Designing an antibody Fv against a DUF551 protein

The target is a DUF551 domain-containing protein, or possibly one domain of it, with this sequence: MDDNGNQWVNVEHRLPESKEGMWSKEVIALTDTGDVFKLSCMGSYWQRTKAFIDSGASKVTHWMPLNYPDD

Its site combines strands bearing several hydrophobic side chains with loops that include an acidic, polar N-terminal stretch.

The starting binder is an antibody Fv: VH: QVQLVQSGAEVKKPGSSVKVSCKSSGGIFNNYAISWVRQAPGQGLDWMGGIIAVVDYTAYAQKFQGRVTISADIFSNTAYMELNSLTSEDTAVYFCARGKITPHGVIMDVWGQGTTVTVSS VL: QSALTQPPAVSGTPGQRVTISCSGSDSSFESKRVNWYQQFPGTAPKLLIYSNNKRPSVVPDRFSGSKSGTSASLAISGLQSEDEAEYYCAAPYGNVLGAVFGGGTQLTVL

The predicted pose of the binder on its target:
Amino acid sequence: MDDNGNQWVNVEHRLPESKEGMWSKEVIALTDTGDVFKLSCMGSYWQRTKAFIDSGASKVTHWMPLNYPDD
Amino acid sequence: QVQLVQSGAEVKKPGSSVKVSCKSSGGIFNNYAISWVRQAPGQGLDWMGGIIAVVDYTAYAQKFQGRVTISADIFSNTAYMELNSLTSEDTAVYFCARGKITPHGVIMDVWGQGTTVTVSS
Amino acid sequence: QSALTQPPAVSGTPGQRVTISCSGSDSSFESKRVNWYQQFPGTAPKLLIYSNNKRPSVVPDRFSGSKSGTSASLAISGLQSEDEAEYYCAAPYGNVLGAVFGGGTQLTVL
Repeated sequence: MDDNGNQWVNVEHRLPESKEGMWSKEVIALTDTGDVFKLSCMGSYWQRTKAFIDSGASKVTHWMPLNYPDD
Repeated sequence: QVQLVQSGAEVKKPGSSVKVSCKSSGGIFNNYAISWVRQAPGQGLDWMGGIIAVVDYTAYAQKFQGRVTISADIFSNTAYMELNSLTSEDTAVYFCARGKITPHGVIMDVWGQGTTVTVSS
Repeated sequence: QSALTQPPAVSGTPGQRVTISCSGSDSSFESKRVNWYQQFPGTAPKLLIYSNNKRPSVVPDRFSGSKSGTSASLAISGLQSEDEAEYYCAAPYGNVLGAVFGGGTQLTVL
């Protein structure tokens, strides 16, 4: 039986939902460097913010939805 | 080298609130969560909640939901934990800890010295 | 308070190998990674083992961890008097930041 809390979603399993040609809602993203950012994705392409680039990260590995308390 | 320095010991009356601070020196909040863990006298460790300050994400243990508020000021490198509606059962040492964020949980690799909170009438 | 079960006490003599067990209450524990913390009286916990079996460089190699199924274990070889402390296992619980600790094990060195 799995943990009953929120878990990171592996990008290889599932990506944030987006319509073709549109950015997803912003999510909390965990990168290969262990850094955490608020990012959107378009399909499988993740937003490249200045902070993301400066961190030296090459990819997002996991994500989770932003703002859980009312859902 | 990173240190977490907590505010000093407090004596509180039942029904009041306490706010404990946790200042990071030599480090920053990036890549890390700040967790709050308490330890009642002679008892074990009890996770209360935590914050990922850079993305403004907080999470609380169900046991403390509604009584605890965790916040951070990235500008001053300080995290805070406020616990309301105190009872004698809240008498404990309160620790902050820096946690490395991983997809498999948080690794609490640096701990503050602890803040003793005594709740007595 | 805790969903992880540890023996409340273990003891050994200098030079011996001792182990401290940590058991989860259900099958969700099987996929979780366990951390271990050491706490001397009156002090904060210190990270001893992370991700089941990894050791920070400052921790002596006589400390080791393992995990199989619903059970994790901390082993201390070449036991020394300075190892006398309380030991806690921890696992993820409830949310992405959450942890649950075992009840703790007091190690006495005779």

Binder residues are marked VH or VL, and numbering runs sequentially along each chain. All structures and outcomes here are computational predictions of the interface, not measurements.

What happens with serine in place of VH Asn30 and arginine in place of VL Tyr93?

Result: The variant ranks far better than the start and becomes the current lead. Neither new residue makes a steady contact, and the old tyrosine only grazes target Asp3 and Asn4. Nearby, the VL Gly94 backbone gains a hydrogen bond to target Gln7. A positive charge may suit the acidic N-terminus, but the contacts do little to explain so large a gain, and neither substitution can be credited alone.

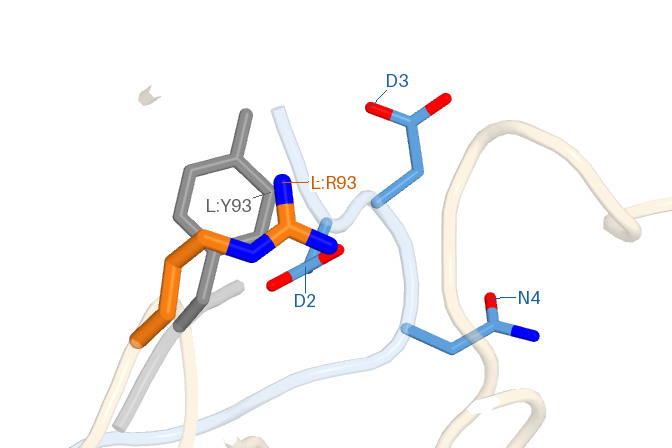
Arginine in place of VL Tyr93 near target Asp2, Asp3 and Asn4, with the old side chain gray, the new one orange and target residues blue. Only one of the repeated predictions is pictured each time, with dashes for its possible hydrogen bonds; the text goes by what most predictions agree on, which may be fewer bonds.

How does the current lead fare with asparagine in place of VH Tyr57 and proline in place of VL Gly94?

Result: Predicted binding is greatly reduced, and no reliable complex emerges. In the current lead, VH Tyr57 rests against target Ile28 and Met64, while VL Gly94 bonds through its backbone to target Gln7. Asparagine gives up an aromatic surface and proline restricts the backbone, so either could be responsible.

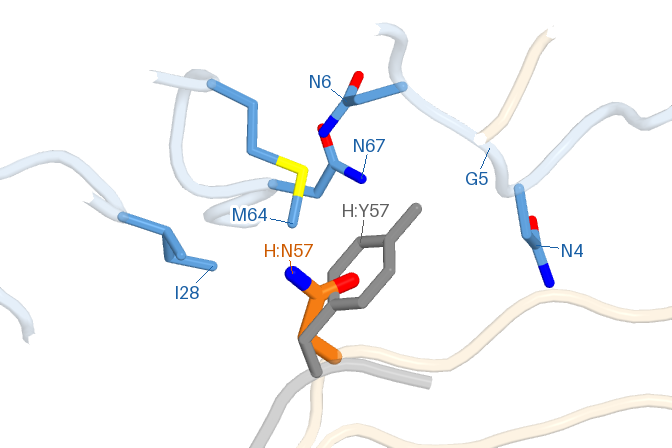
Asparagine in place of VH Tyr57, overlaid on the earlier design's pose near target Ile28 and Met64.

What about phenylalanine in place of VH Val54, with valine in place of VH Ile101?

Result: This variant ranks worse and is set aside. The phenylalanine trades a glancing touch on target Val36 for packing against Phe37, and VH Val101 keeps target Val36 while adding Trp8. These added contacts do not explain the decline.

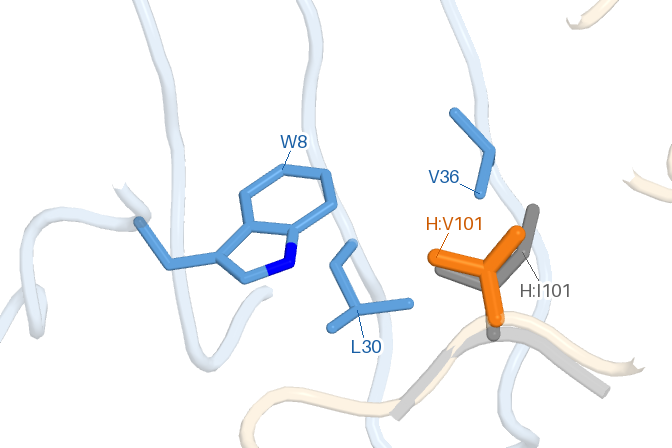
Valine in place of VH Ile101, with target Trp8, Leu30 and Val36.

What does tyrosine in place of VL Asn95 do?

Result: It is predicted to weaken binding and is not kept. Asparagine lies against target Gly5, whereas tyrosine meets target Asn6 and Gln7, and VL Arg93 picks up target Asp2. The smaller residue may simply fit this part of the loop more comfortably.

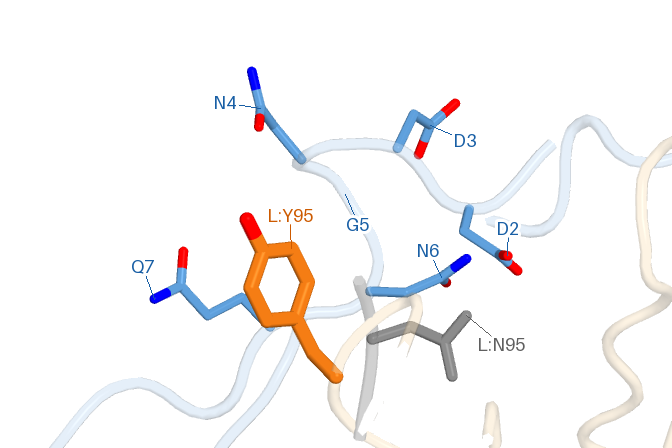
Tyrosine in place of VL Asn95, beside target Asp2 through Gln7.

What follows from valine in place of VH Ile101 and serine in place of VH Thr102?

Result: The variant is a poorer predicted binder, and the current lead stands. VH Val101 touches target Trp8 as well as Val36, and serine preserves threonine's backbone hydrogen bond to that tryptophan, but the pose shifts. Each substitution removes a carbon from CDR-H3, perhaps loosening its fit. Both variants with VH Val101 rank worse, which casts suspicion on it without isolating it.

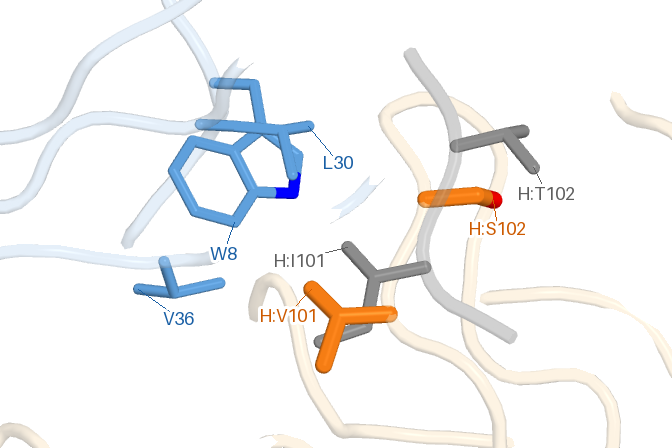
Valine and serine in place of VH Ile101 and Thr102, with target Trp8, Leu30 and Val36.

How does phenylalanine in place of VH Val55 compare?

Result: It is predicted to be severely damaging, leaving no trustworthy pose. The valine nestles among target Ile28, Val36, Phe37 and Lys38. A position so closely surrounded probably has no room for an aromatic ring.

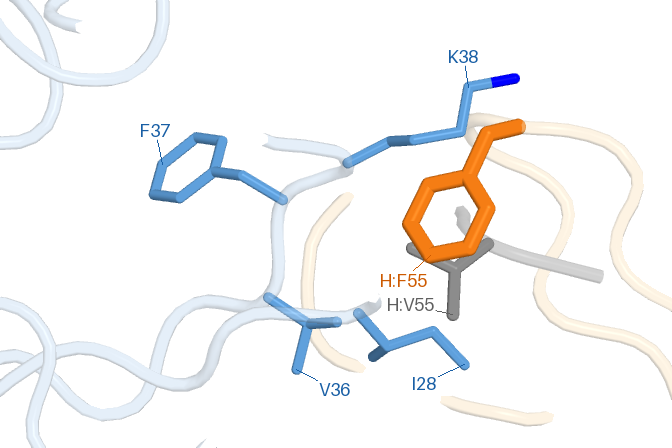
Phenylalanine in place of VH Val55, with target Ile28, Val36, Phe37 and Lys38.

What is the effect of arginine in place of VH Pro103 and lysine in place of VL Asn95?

Result: The pair ranks far worse, and the binder cannot be placed with confidence. In the current lead, the proline sits against target Leu30 and His62 and the asparagine against target Gly5. Long, charged side chains could disrupt either close fit.

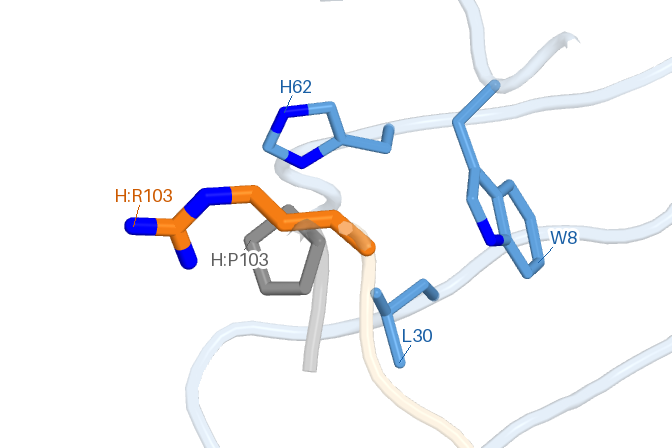
Arginine in place of VH Pro103, with target Trp8, Leu30 and His62.

What happens with leucine in place of VL Val96?

Result: Predicted binding is sharply reduced, with no dependable bound arrangement. The valine pairs its backbone with that of target Asn6 and packs against target Gln7, Trp8 and Met64. Leucine is also hydrophobic, so its greater reach and different branching are the likely problem.

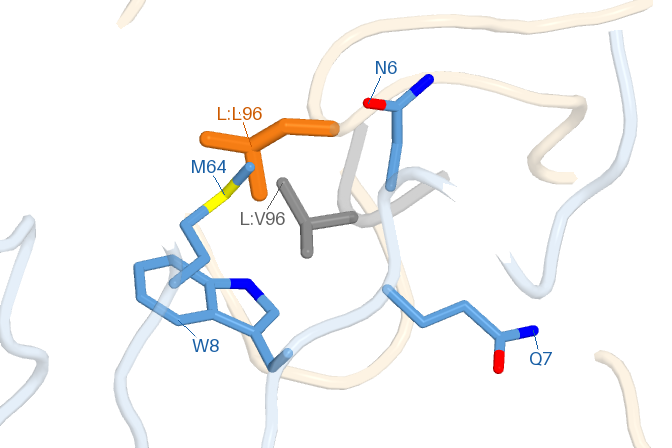
Leucine in place of VL Val96, with target Asn6, Gln7, Trp8 and Met64.

How do serine in place of VH Tyr57 and alanine in place of VH Pro103 fare?

Result: Together they make a much poorer predicted binder whose pose is uncertain. Both remove rings that cover the target's strands, tyrosine at Ile28 and Met64, proline at Leu30 and His62. Lost packing is a plausible cause, though each substitution's share is unknown.

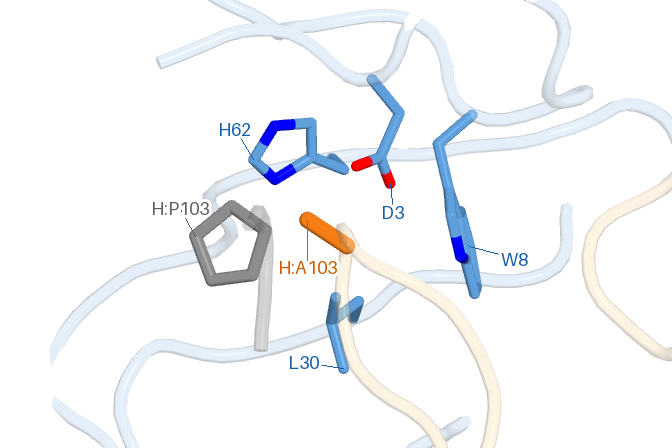
Alanine in place of VH Pro103, with target Trp8, Leu30 and His62.

What does threonine in place of VH Val55 do?

Result: It is predicted to weaken binding greatly. Threonine keeps target Ile28 and Lys38 but loses Val36 and Phe37. Since it resembles valine with a hydroxyl replacing a methyl, polarity seems to be the trouble. Taken with the phenylalanine variant, this suggests that the position needs a side chain both compact and nonpolar.

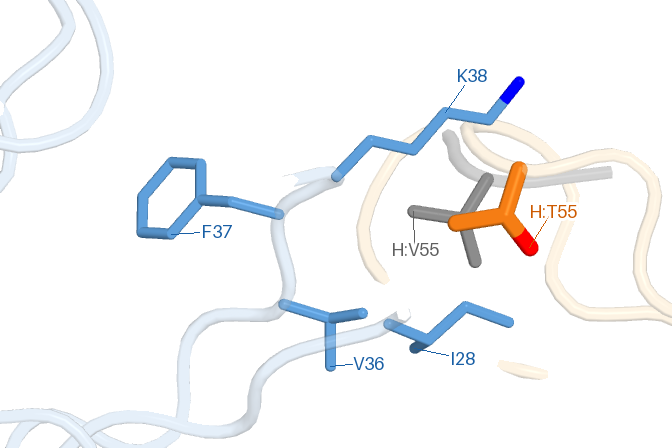
Threonine in place of VH Val55, with target Ile28, Val36, Phe37 and Lys38.

What does threonine in place of VH Val54 do?

Result: Predicted binding is improved, and this variant becomes the current lead. Either side chain only brushes target Val36, but the pose moves. VH Ser30 now hydrogen-bonds to target Asp35 and pairs backbones with target Val36, which VH Ile52 also contacts. The benefit therefore looks indirect, and a hydroxyl is probably easier to accommodate here than at the closely packed position next door.

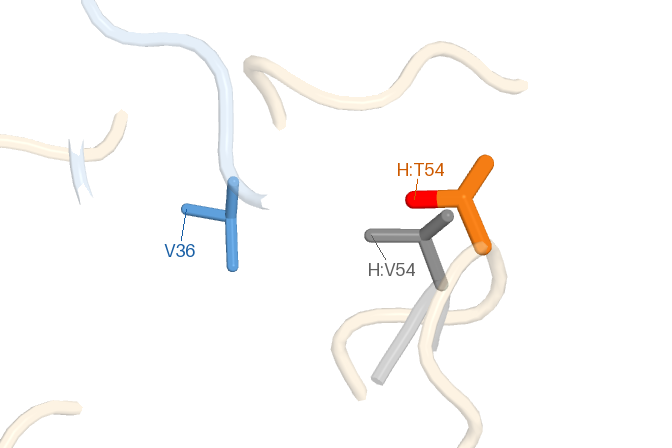
Threonine in place of VH Val54, beside target Val36.

How does alanine in place of VL Val96 compare?

Result: It is predicted to be tolerated, ranking about the same, so the current lead keeps valine. Alanine retains the backbone bond to target Asn6 and the packing on Trp8 and Met64, but not Gln7. In a shifted pose, VH Tyr57, Tyr60 and Gln62 gain contacts with target Asn6, Asn4 and Asp2, respectively. Meanwhile VL Lys32 loses its salt bridge to target Asp3, and VL Gly94 its backbone bonds to target Asp2 and Gly5. These changes appear to cancel, and the position seems to accept shrinking more readily than growth.

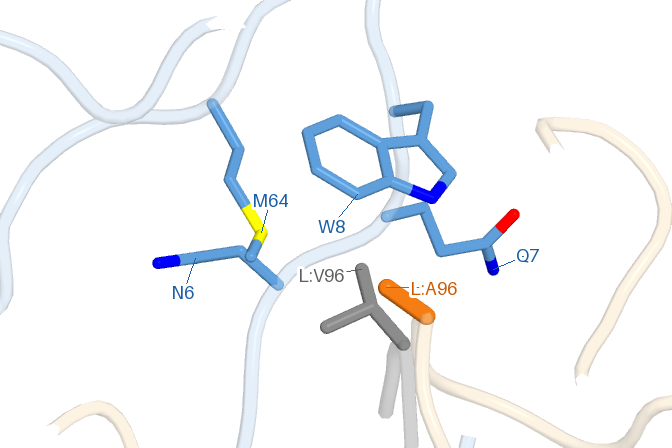
Alanine in place of VL Val96, with target Asn6, Gln7, Trp8 and Met64.

What follows from glutamine in place of VH Asn31 and arginine in place of VL Ser28?

Result: The pair is predicted to be advantageous and joins the current lead. Glutamine keeps asparagine's contact with target Asp35, adds Gly34 and hydrogen-bonds to the backbone of target Thr33. Where serine scarcely reaches target Met1, arginine forms a salt bridge with target Asp3. Longer reach and complementary charge may both help, but their effects cannot be separated.

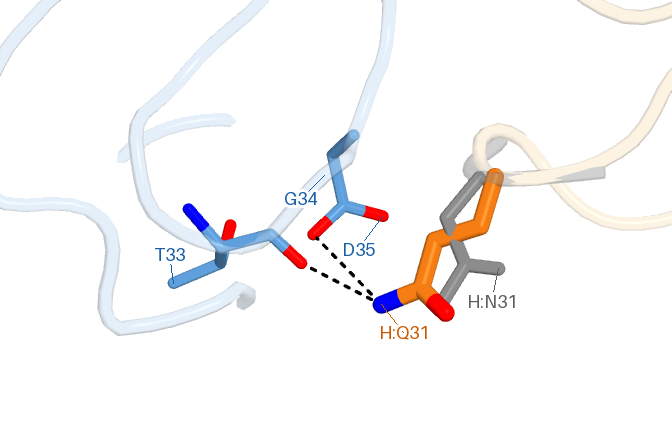
Glutamine in place of VH Asn31, with target Thr33, Gly34 and Asp35.

What about leucine in place of VH Tyr57, with arginine in place of VL Asn95?

Result: This variant ranks far worse and is dropped. Leucine holds target Ile28 but misses Met64. Arginine leaves target Gly5 for Gln7 and Tyr68, bonding to the latter's backbone. VL Gly94 also loses its backbone bonds to target Asn4 and Gly5, and VL Lys32 parts from target Met1. The new contacts apparently cannot make up for these losses.

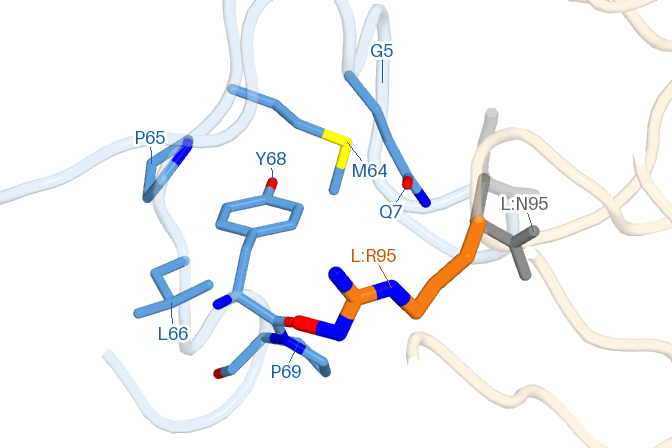
Arginine in place of VL Asn95, with target Gly5, Gln7, Met64 and Tyr68.

What is the effect of tryptophan in place of VL Asp26?

Result: Predicted binding is essentially unchanged, and the aspartate stays. Tryptophan exchanges contact with target Met1 for packing and a hydrogen bond at target Asp2, which also gains a salt bridge from VL Arg93. However, VL Arg28 loses its bridge to target Asp3 and VL Lys32 its contact with target Met1, in what looks like an even trade.

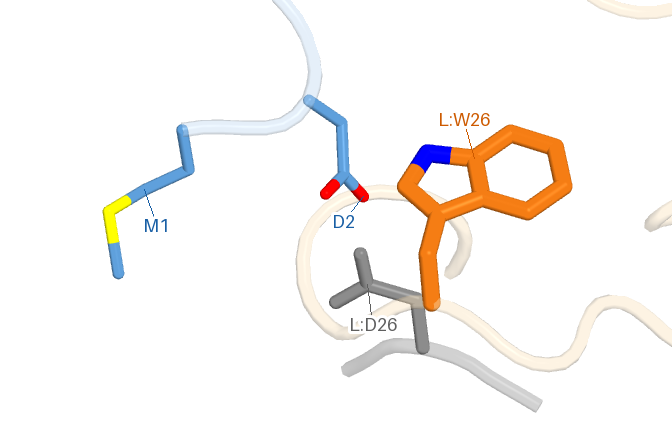
Tryptophan in place of VL Asp26, with target Met1 and Asp2.

The best design overall carries VH Ser30, Gln31 and Thr54 with VL Arg28 and Arg93. It ranks far better than the start, and its interface is confidently predicted. Its sequence is: VH: QVQLVQSGAEVKKPGSSVKVSCKSSGGIFSQYAISWVRQAPGQGLDWMGGIIATVDYTAYAQKFQGRVTISADIFSNTAYMELNSLTSEDTAVYFCARGKITPHGVIMDVWGQGTTVTVSS VL: QSALTQPPAVSGTPGQRVTISCSGSDSRFESKRVNWYQQFPGTAPKLLIYSNNKRPSVVPDRFSGSKSGTSASLAISGLQSEDEAEYYCAAPRGNVLGAVFGGGTQLTVL

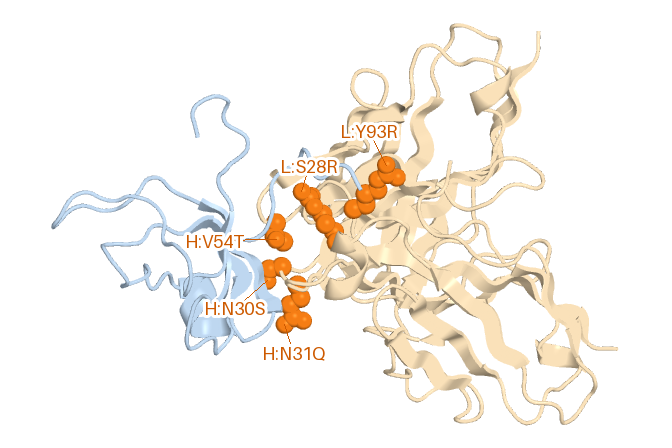
The final complex, with the target pale blue, the binder pale orange and side chains that differ from the start as orange spheres.

Over the target's strands, the predictions favor closely fitted hydrophobic packing. The clearest case is VH Val55, compact and nonpolar among target Ile28, Val36, Phe37 and Lys38. They also favor keeping the ring of VH Tyr57 on target Ile28 and Met64, VH Ile101 on target Val36, and VH Pro103 on target Leu30 and His62, although that evidence comes from paired substitutions.

Along the target's N-terminal loop, they favor small residues and backbone hydrogen bonding: VL Gly94, VL Asn95, and valine or alanine at VL position 96. Around these, the best design sets the positive charges of VL Arg28 and Lys32 against target Asp3, rests VL Arg93 on target Met1, and offers polar VH Ser30 and Gln31 to target Thr33 through Val36, apparently helped by VH Thr54. The predictions argue against bulk or polarity at VH position 55, long or bulky side chains at VL position 95, and enlarging VL Val96.